# Substitutions in a minibinder against a SnoaL-like domain-containing protein

The target was a bacterial SnoaL-like domain-containing protein.

Target sequence: MTTQQTRSVQDFITGFRNRDTDAALAAVADDVAVTVYPLQLADTGRSVIATVLDDLARAFPDLLLTVRSVLELGPVVVAEIKIEGTQAADYVGVINQEKHLDVDSAWRFTVTGEQITAIDVYWCQNQLYRRLAVKRTDHVAIV

Starting binder sequence: NEDLSEEEYDRRVFSGYVRETRKLAKAVKEEGHTVTDLRTEKRGRDVYLVYKLDGVPTEARLN

The two are predicted to dock like this:
Amino acid sequence: MTTQQTRSVQDFITGFRNRDTDAALAAVADDVAVTVYPLQLADTGRSVIATVLDDLARAFPDLLLTVRSVLELGPVVVAEIKIEGTQAADYVGVINQEKHLDVDSAWRFTVTGEQITAIDVYWCQNQLYRRLAVKRTDHVAIV
Amino acid sequence: NEDLSEEEYDRRVFSGYVRETRKLAKAVKEEGHTVTDLRTEKRGRDVYLVYKLDGVPTEARLN
Repeated sequence: MTTQQTRSVQDFITGFRNRDTDAALAAVADDVAVTVYPLQLADTGRSVIATVLDDLARAFPDLLLTVRSVLELGPVVVAEIKIEGTQAADYVGVINQEKHLDVDSAWRFTVTGEQITAIDVYWCQNQLYRRLAVKRTDHVAIV
Repeated sequence: NEDLSEEEYDRRVFSGYVRETRKLAKAVKEEGHTVTDLRTEKRGRDVYLVYKLDGVPTEARLN
């Protein structure tokens, strides 16, 4: 039997996978706290997470999300999601070179009642940069 | 040569996050523990998973 918090998260992920942002947001509280660690984003509101999802879909029109696991920690649910796609527009300061992205991510959801009230997202930003052929301008020399 | 690249640092933080989250999920499911106030905190060059385990402040270094 699926818990309510897991069902709310699965509804969000289904909307996200289908590129249906409105469906994904149906499970999300108006004042959701959104943190995307690799983007240094921390803000409040459905529009914040909507922009995160829409930016991904815009930059990667063939976006593929593979749910590797869903972990429950009481009212907190963590989904491990592999993100893949071929870049078709600039994304988060990364100039489009039509490279293929594949990166593992962890999405932490806090659920209160039936609504997601916090979303915390992590992936390895340097892996993303490497997959998208980003040339780093700020380097520490490796001796 | 023992220097860590920024890429290796990021990978360690991410893999630590997955590892510690999986440990907590197991503790909740198998031992009946309660996890509250779960977040990550950067402290200088170290990143921590910070939470309360059965009301007790607890943390684990991710990198």

All structures and outcomes described here were predicted rather than measured, and real binding may differ.

## V18T

V18T made the binder neither better nor worse in predicted binding than the starting design, which remained the incumbent. V18, on the binder's first helix, only grazed the target's E80, and threonine did the same. Its hydroxyl formed no hydrogen bond with that carboxylate. Elsewhere, the binder's E6, T21 and V28 lost their packing against the target's R136, V78 and L73, respectively, at no evident cost.

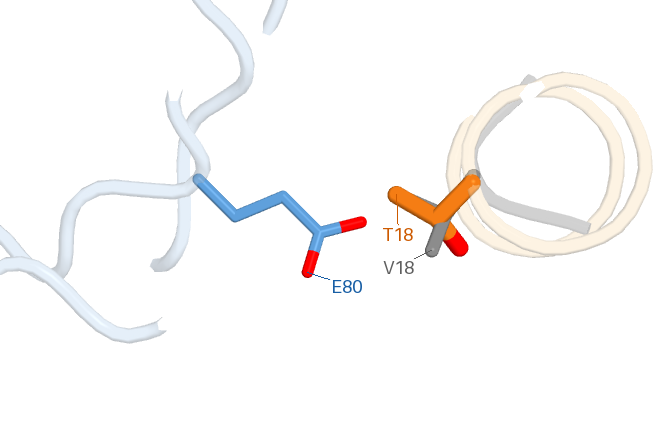
V18T is shown with the old side chain in gray, the new one in orange and the target's E80 in blue. In every panel, a dashed line is a polar contact in that particular model; a bond that most other predictions lack is treated as absent in the text.

## D3L

Grafting D3L onto the incumbent left its predicted grip on the target essentially unchanged. D3, at the start of the first helix, had no consistent partner. Leucine brushed the target's V140 and A141, chemically suitable neighbors, but probably buried too little surface to matter. The binder's E6 again stopped packing against the target's R136.

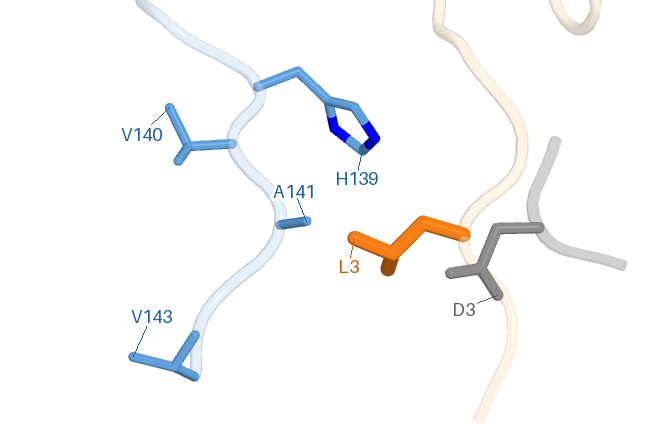
D3L is shown with target residues H139, V140, A141 and V143.

## V35F

The prediction for V35F placed it below the incumbent. V35 sat in a binder loop, in glancing contact with the target's L73 and P75. With phenylalanine there, the binder could not be placed on the target with confidence. The ring may have been too large for this hydrophobic edge, or may have disturbed the loop itself.

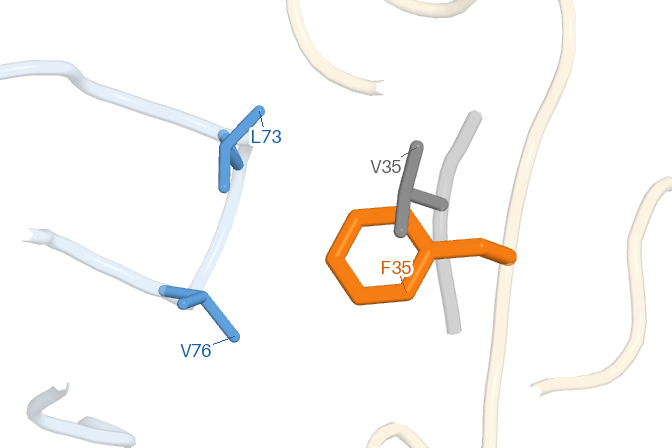
V35F is shown with target residues L73 and V76.

## D10M

With D10M, the modelled interaction was undermined. D10, on the first helix, had packed against the target's C124 and N126 and hydrogen-bonded to both the backbone and the side chain of N126. The methionine candidate had no reliable bound arrangement. A thioether is a poor hydrogen-bond acceptor compared with a carboxylate, so the likely cause was the loss of a polar anchor.

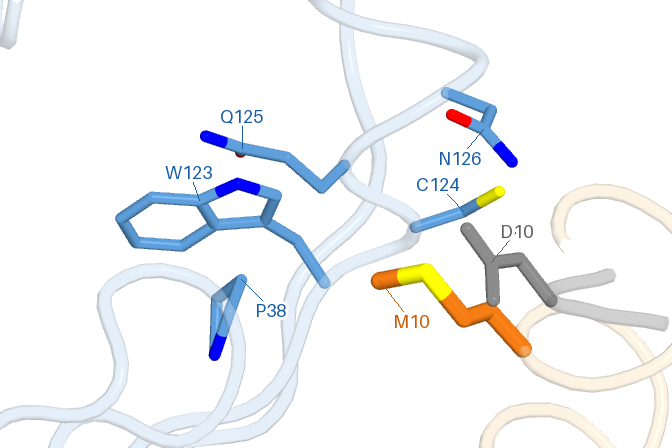
D10M is shown with target residues P38, W123, C124, Q125 and N126.

## L4R

For L4R, the predicted verdict was neutral. Neither leucine nor arginine made a lasting target contact from this early position in the first helix, so the added charge had no partner. The binder's E6 and V28 lost their packing against the target's R136 and L73, apparently without penalty.

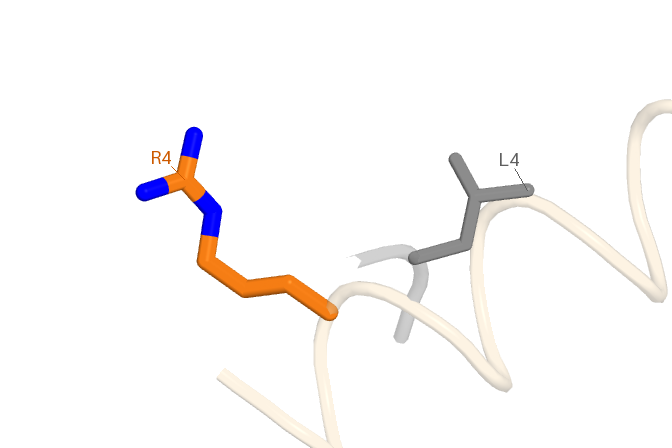
L4R is shown with the old binder laid onto the new pose and no target residue near enough to draw.

## V13E

V13E made no appreciable difference to predicted binding. V13, on the first helix, rested against the target's Y122; glutamate kept that packing and added a hydrogen bond to it. However, the binder's E6 lost its backbone hydrogen bond to the target's N126, and E6 and E7 no longer packed against the target's R136 and R130. The gain and losses may have cancelled.

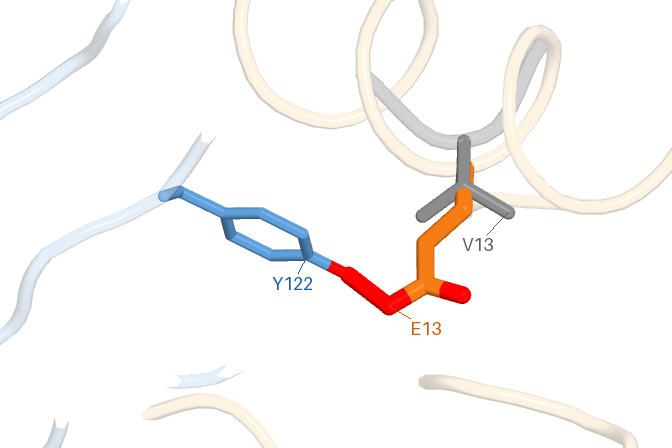
V13E is shown with the target's Y122.

## F14W

Putting F14W into the incumbent loosened its predicted grip. F14, on the first helix, lay against the target's D104, S105, Y122 and W123. Tryptophan retained all of these and reached A106 as well. The only loss was the packing of the binder's E6 against the target's R136, which neutral candidates had also lost, so the contacts did not explain the decline. Perhaps the larger ring fitted less comfortably.

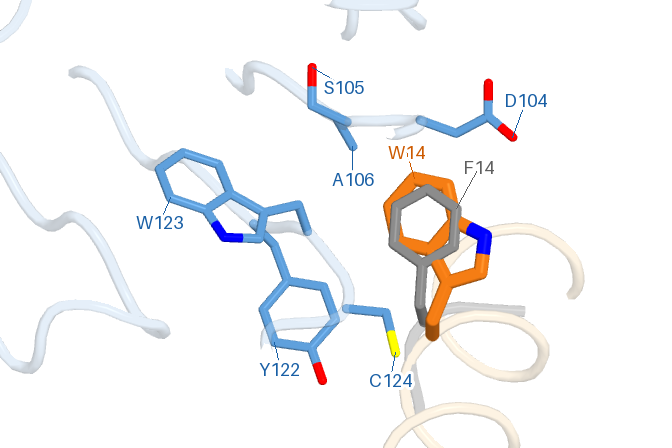
F14W is shown with target residues D104, S105, A106, Y122, W123 and C124.

## A25N

A25N ranked below the incumbent in predicted binding. A25, farther along the first helix, packed against the target's L71. Asparagine kept this contact and hydrogen-bonded to the backbone of the target's E72. The binder's T21 picked up the target's L73, while E6 and E7 lost packing against the target's R136 and R130. Stripping water from an amide beside leucines may have cost more than the new bond returned.

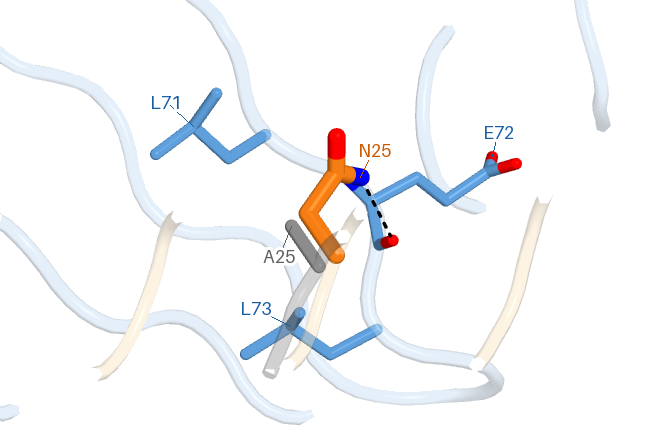
A25N is shown with target residues L71, E72 and L73.

## N1S

Under N1S, the computed strength of the interaction was undisturbed. Neither asparagine nor serine engaged the target steadily from the binder's N-terminal loop. The binder's E6, E7 and V28 lost their packing against the target's R136, R130 and L73, which suggested that these contacts could lapse with little consequence.

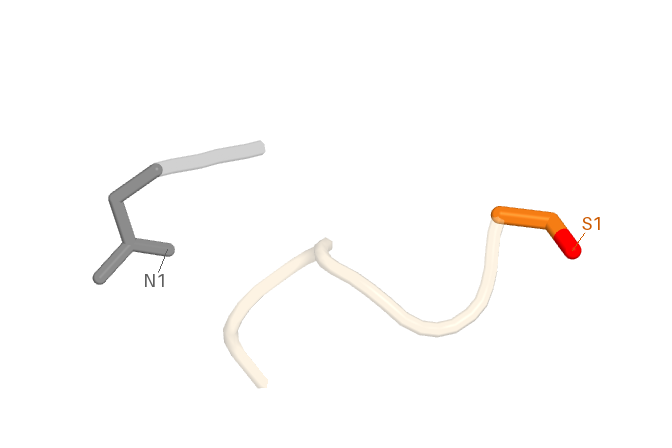
N1S is shown with the old binder superposed on the new pose and no target residue close enough to include.

## D10L

The verdict on D10L was a large predicted loss. Leucine removed the carboxylate with which the binder's D10 had engaged the target's N126, beside C124, and no trustworthy model of the complex emerged. Leucine branches much as aspartate does, but its side chain cannot hydrogen-bond. Together with the methionine result, this implied that hydrophobic packing could not replace the polar contacts here.

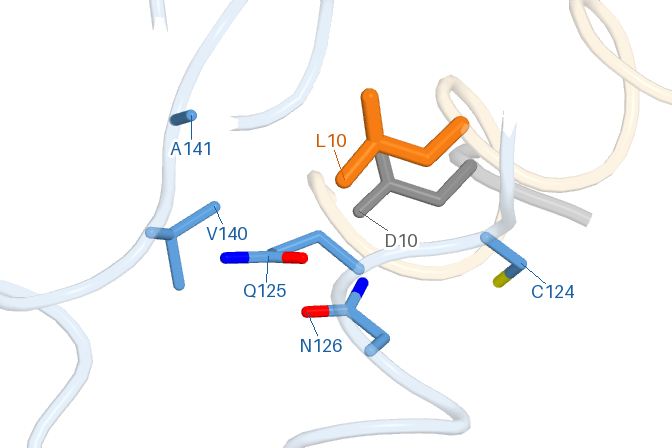
D10L is shown with target residues C124, Q125, N126, V140 and A141.

## E7D

With E7D, the binder was expected to bind about as well as before. E7, on the first helix, packed against the target's N126 and R130 and formed a salt bridge with R130. The shorter aspartate gave up the packing but kept the salt bridge, so the charge may have been what counted. The packing of the binder's E6 against the target's R136 also lapsed. The starting design was still the incumbent.

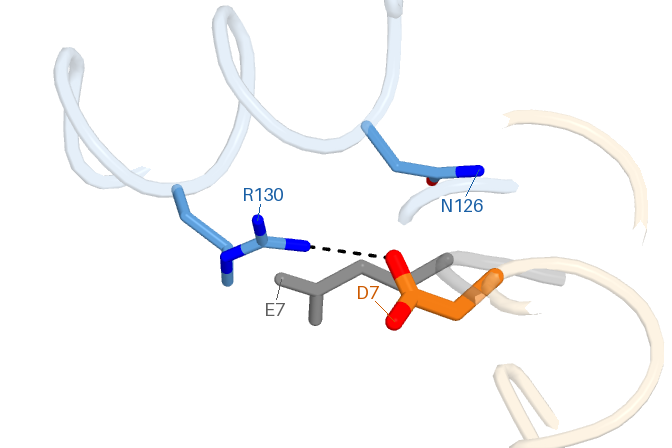
E7D is shown with target residues N126 and R130.

## D10E

Introducing D10E greatly improved the incumbent's predicted grip, and the substitution was carried forward. Glutamate preserved the packing against the target's C124 and N126 and the hydrogen bonds to N126, while adding a hydrogen bond to the backbone of Q125. These residues lay at the start of a target helix, where exposed backbone NH groups typically welcome a carboxylate. The extra methylene probably let the charge reach them better.

The surroundings shifted too. The binder's E7 gained packing against the target's Q127, and its T21 and R22 against the target's L71. The binder's E6 lost its contacts with the target's N126 and R136, and F14 came away from the target's Y122.

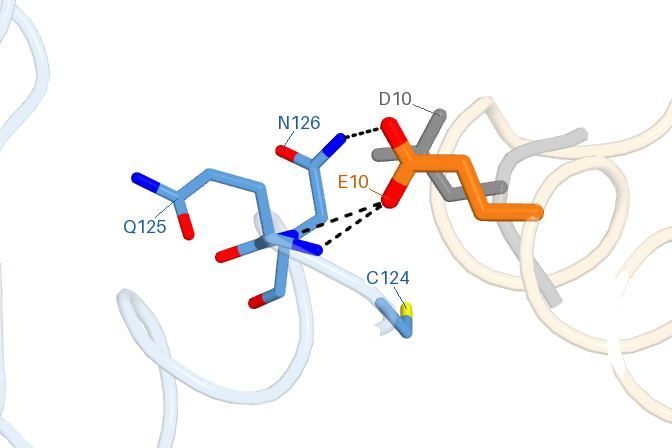
D10E is shown with target residues C124, Q125 and N126.

## F14R

The prediction put F14R far below the new incumbent. The binder's F14 now lay across the target's strand residues D104, S105 and A106, and with arginine there was no credible docked arrangement. The nearby acidic D104 did not rescue the positive charge. Since tryptophan had also fared worse, the site seemed to prefer a nonpolar ring of phenylalanine's size.

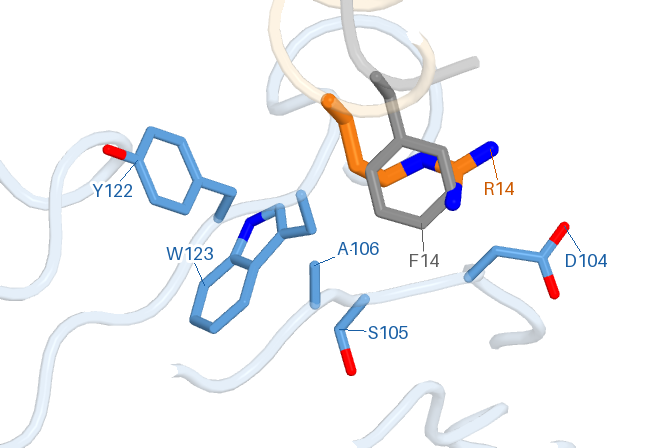
F14R is shown with target residues D104, S105, A106, Y122 and W123.

## E31N

E31N severely undermined the modelled interaction. Neither side chain had a stable target contact from this position late in the first helix. Elsewhere, the binder's E7, E10 and F14 lost packing against the target's Q127, C124 and A106, while F14 and L38 gained it against the target's Y122 and R108. These shifts did not readily explain so large a drop. Asparagine is a poorer helix former than glutamate, so an effect on the binder's fold was possible.

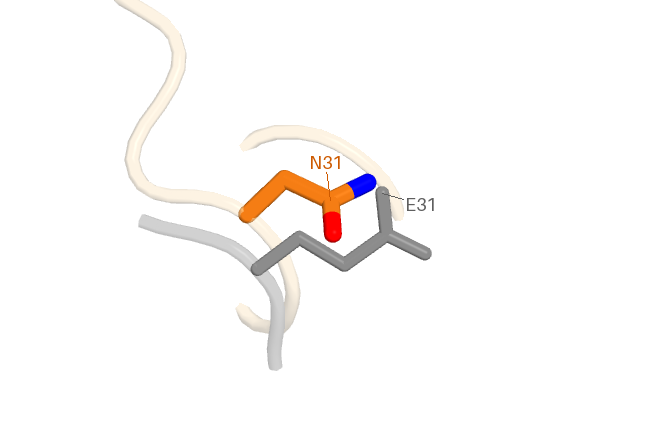
E31N is shown with no target residue close enough to draw.

## R11Q

For R11Q, the verdict was a predicted loss. R11, on the first helix, sat close to the like charge of the target's R130. Glutamine removed that apparent repulsion and only skimmed the target's C124. The binder's E7, E10 and V18 lost packing against the target's Q127, C124 and E80, although F14 regained the target's Y122 and T40 hydrogen-bonded to the target's Y37. Arginine may have helped position its acidic helix neighbors, E7 and E10.

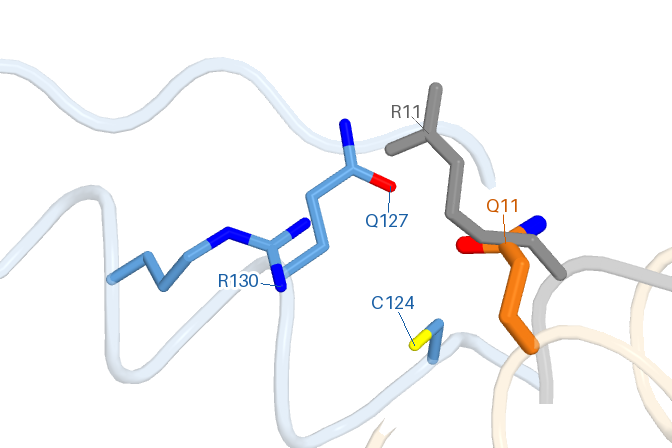
R11Q is shown with target residues C124, Q127 and R130.

## T21Y

T21Y made predicted binding far better, and this candidate became the incumbent. T21, on the first helix, had packed against the target's L71 and V78. Tyrosine gave up L71, kept V78, and both packed against and hydrogen-bonded to the target's R108. A ring tipped with a hydroxyl plausibly suited a surface that combined a valine with an arginine.

The binder's E10 also gained a hydrogen bond from its backbone to the target's Y122, and V13 and F14 gained packing against the target's Y122 and E80. In exchange, the binder's Y17 lost its hydrogen bond to the target's R108, and T40 lost its packing and hydrogen bond with the target's Y122.

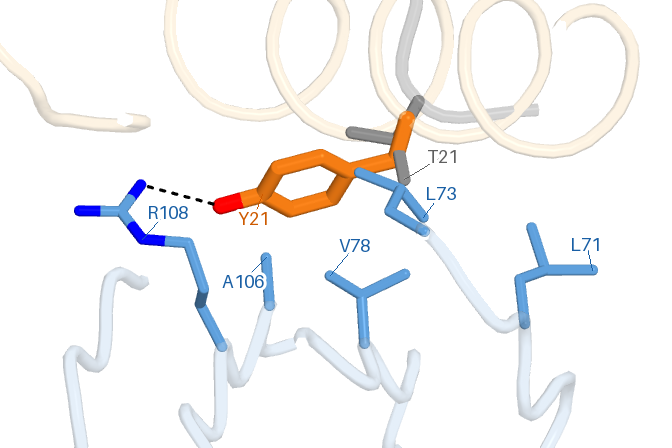
T21Y is shown with target residues L71, L73, V78, A106 and R108.

## D10E+T21Y

The best design overall carried D10E+T21Y. It ranked far above the starting design in predicted binding, and its interface was modelled with confidence.

Final binder sequence: NEDLSEEEYERRVFSGYVREYRKLAKAVKEEGHTVTDLRTEKRGRDVYLVYKLDGVPTEARLN

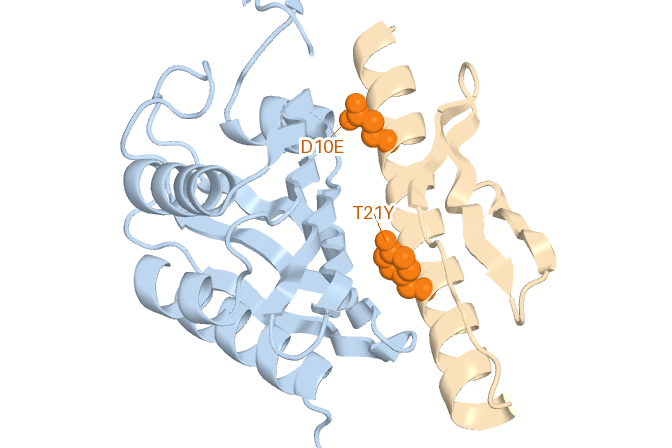
The whole final complex is shown with the target in pale blue, the binder in pale orange and the D10E+T21Y side chains as orange spheres.

The predictions favored a binder whose first helix carried a polar anchor and two well-fitted aromatic rings. Position 10 did best with glutamate, whose carboxylate reached the target's Q125 and N126. Position 14 did best with phenylalanine against the target's D104 to A106, and position 21 with tyrosine against the target's V78 and R108.

In support, the predictions favored arginine over glutamine at position 11 and a small nonpolar residue at 25, and accepted either acid at 7 opposite the target's R130. The final model also paired the binder's D3 and R22 with the target's R136 and E80, and laid the binder's V13 and Y17 against the target's Y122, and its L24 and V28 against the target's L73. Outside the helix, the binder's L38 and T40 met the target's R108. Positions 1, 3, 4, 13 and 18 each tolerated the one substitution tried in the starting design.

The changes to avoid, on these predictions, were a hydrophobic side chain at 10, a larger ring or a positive charge at 14, asparagine at 25 or 31, and phenylalanine at 35. An added contact did not by itself improve predicted binding, and a position with no target contact was not necessarily free to change.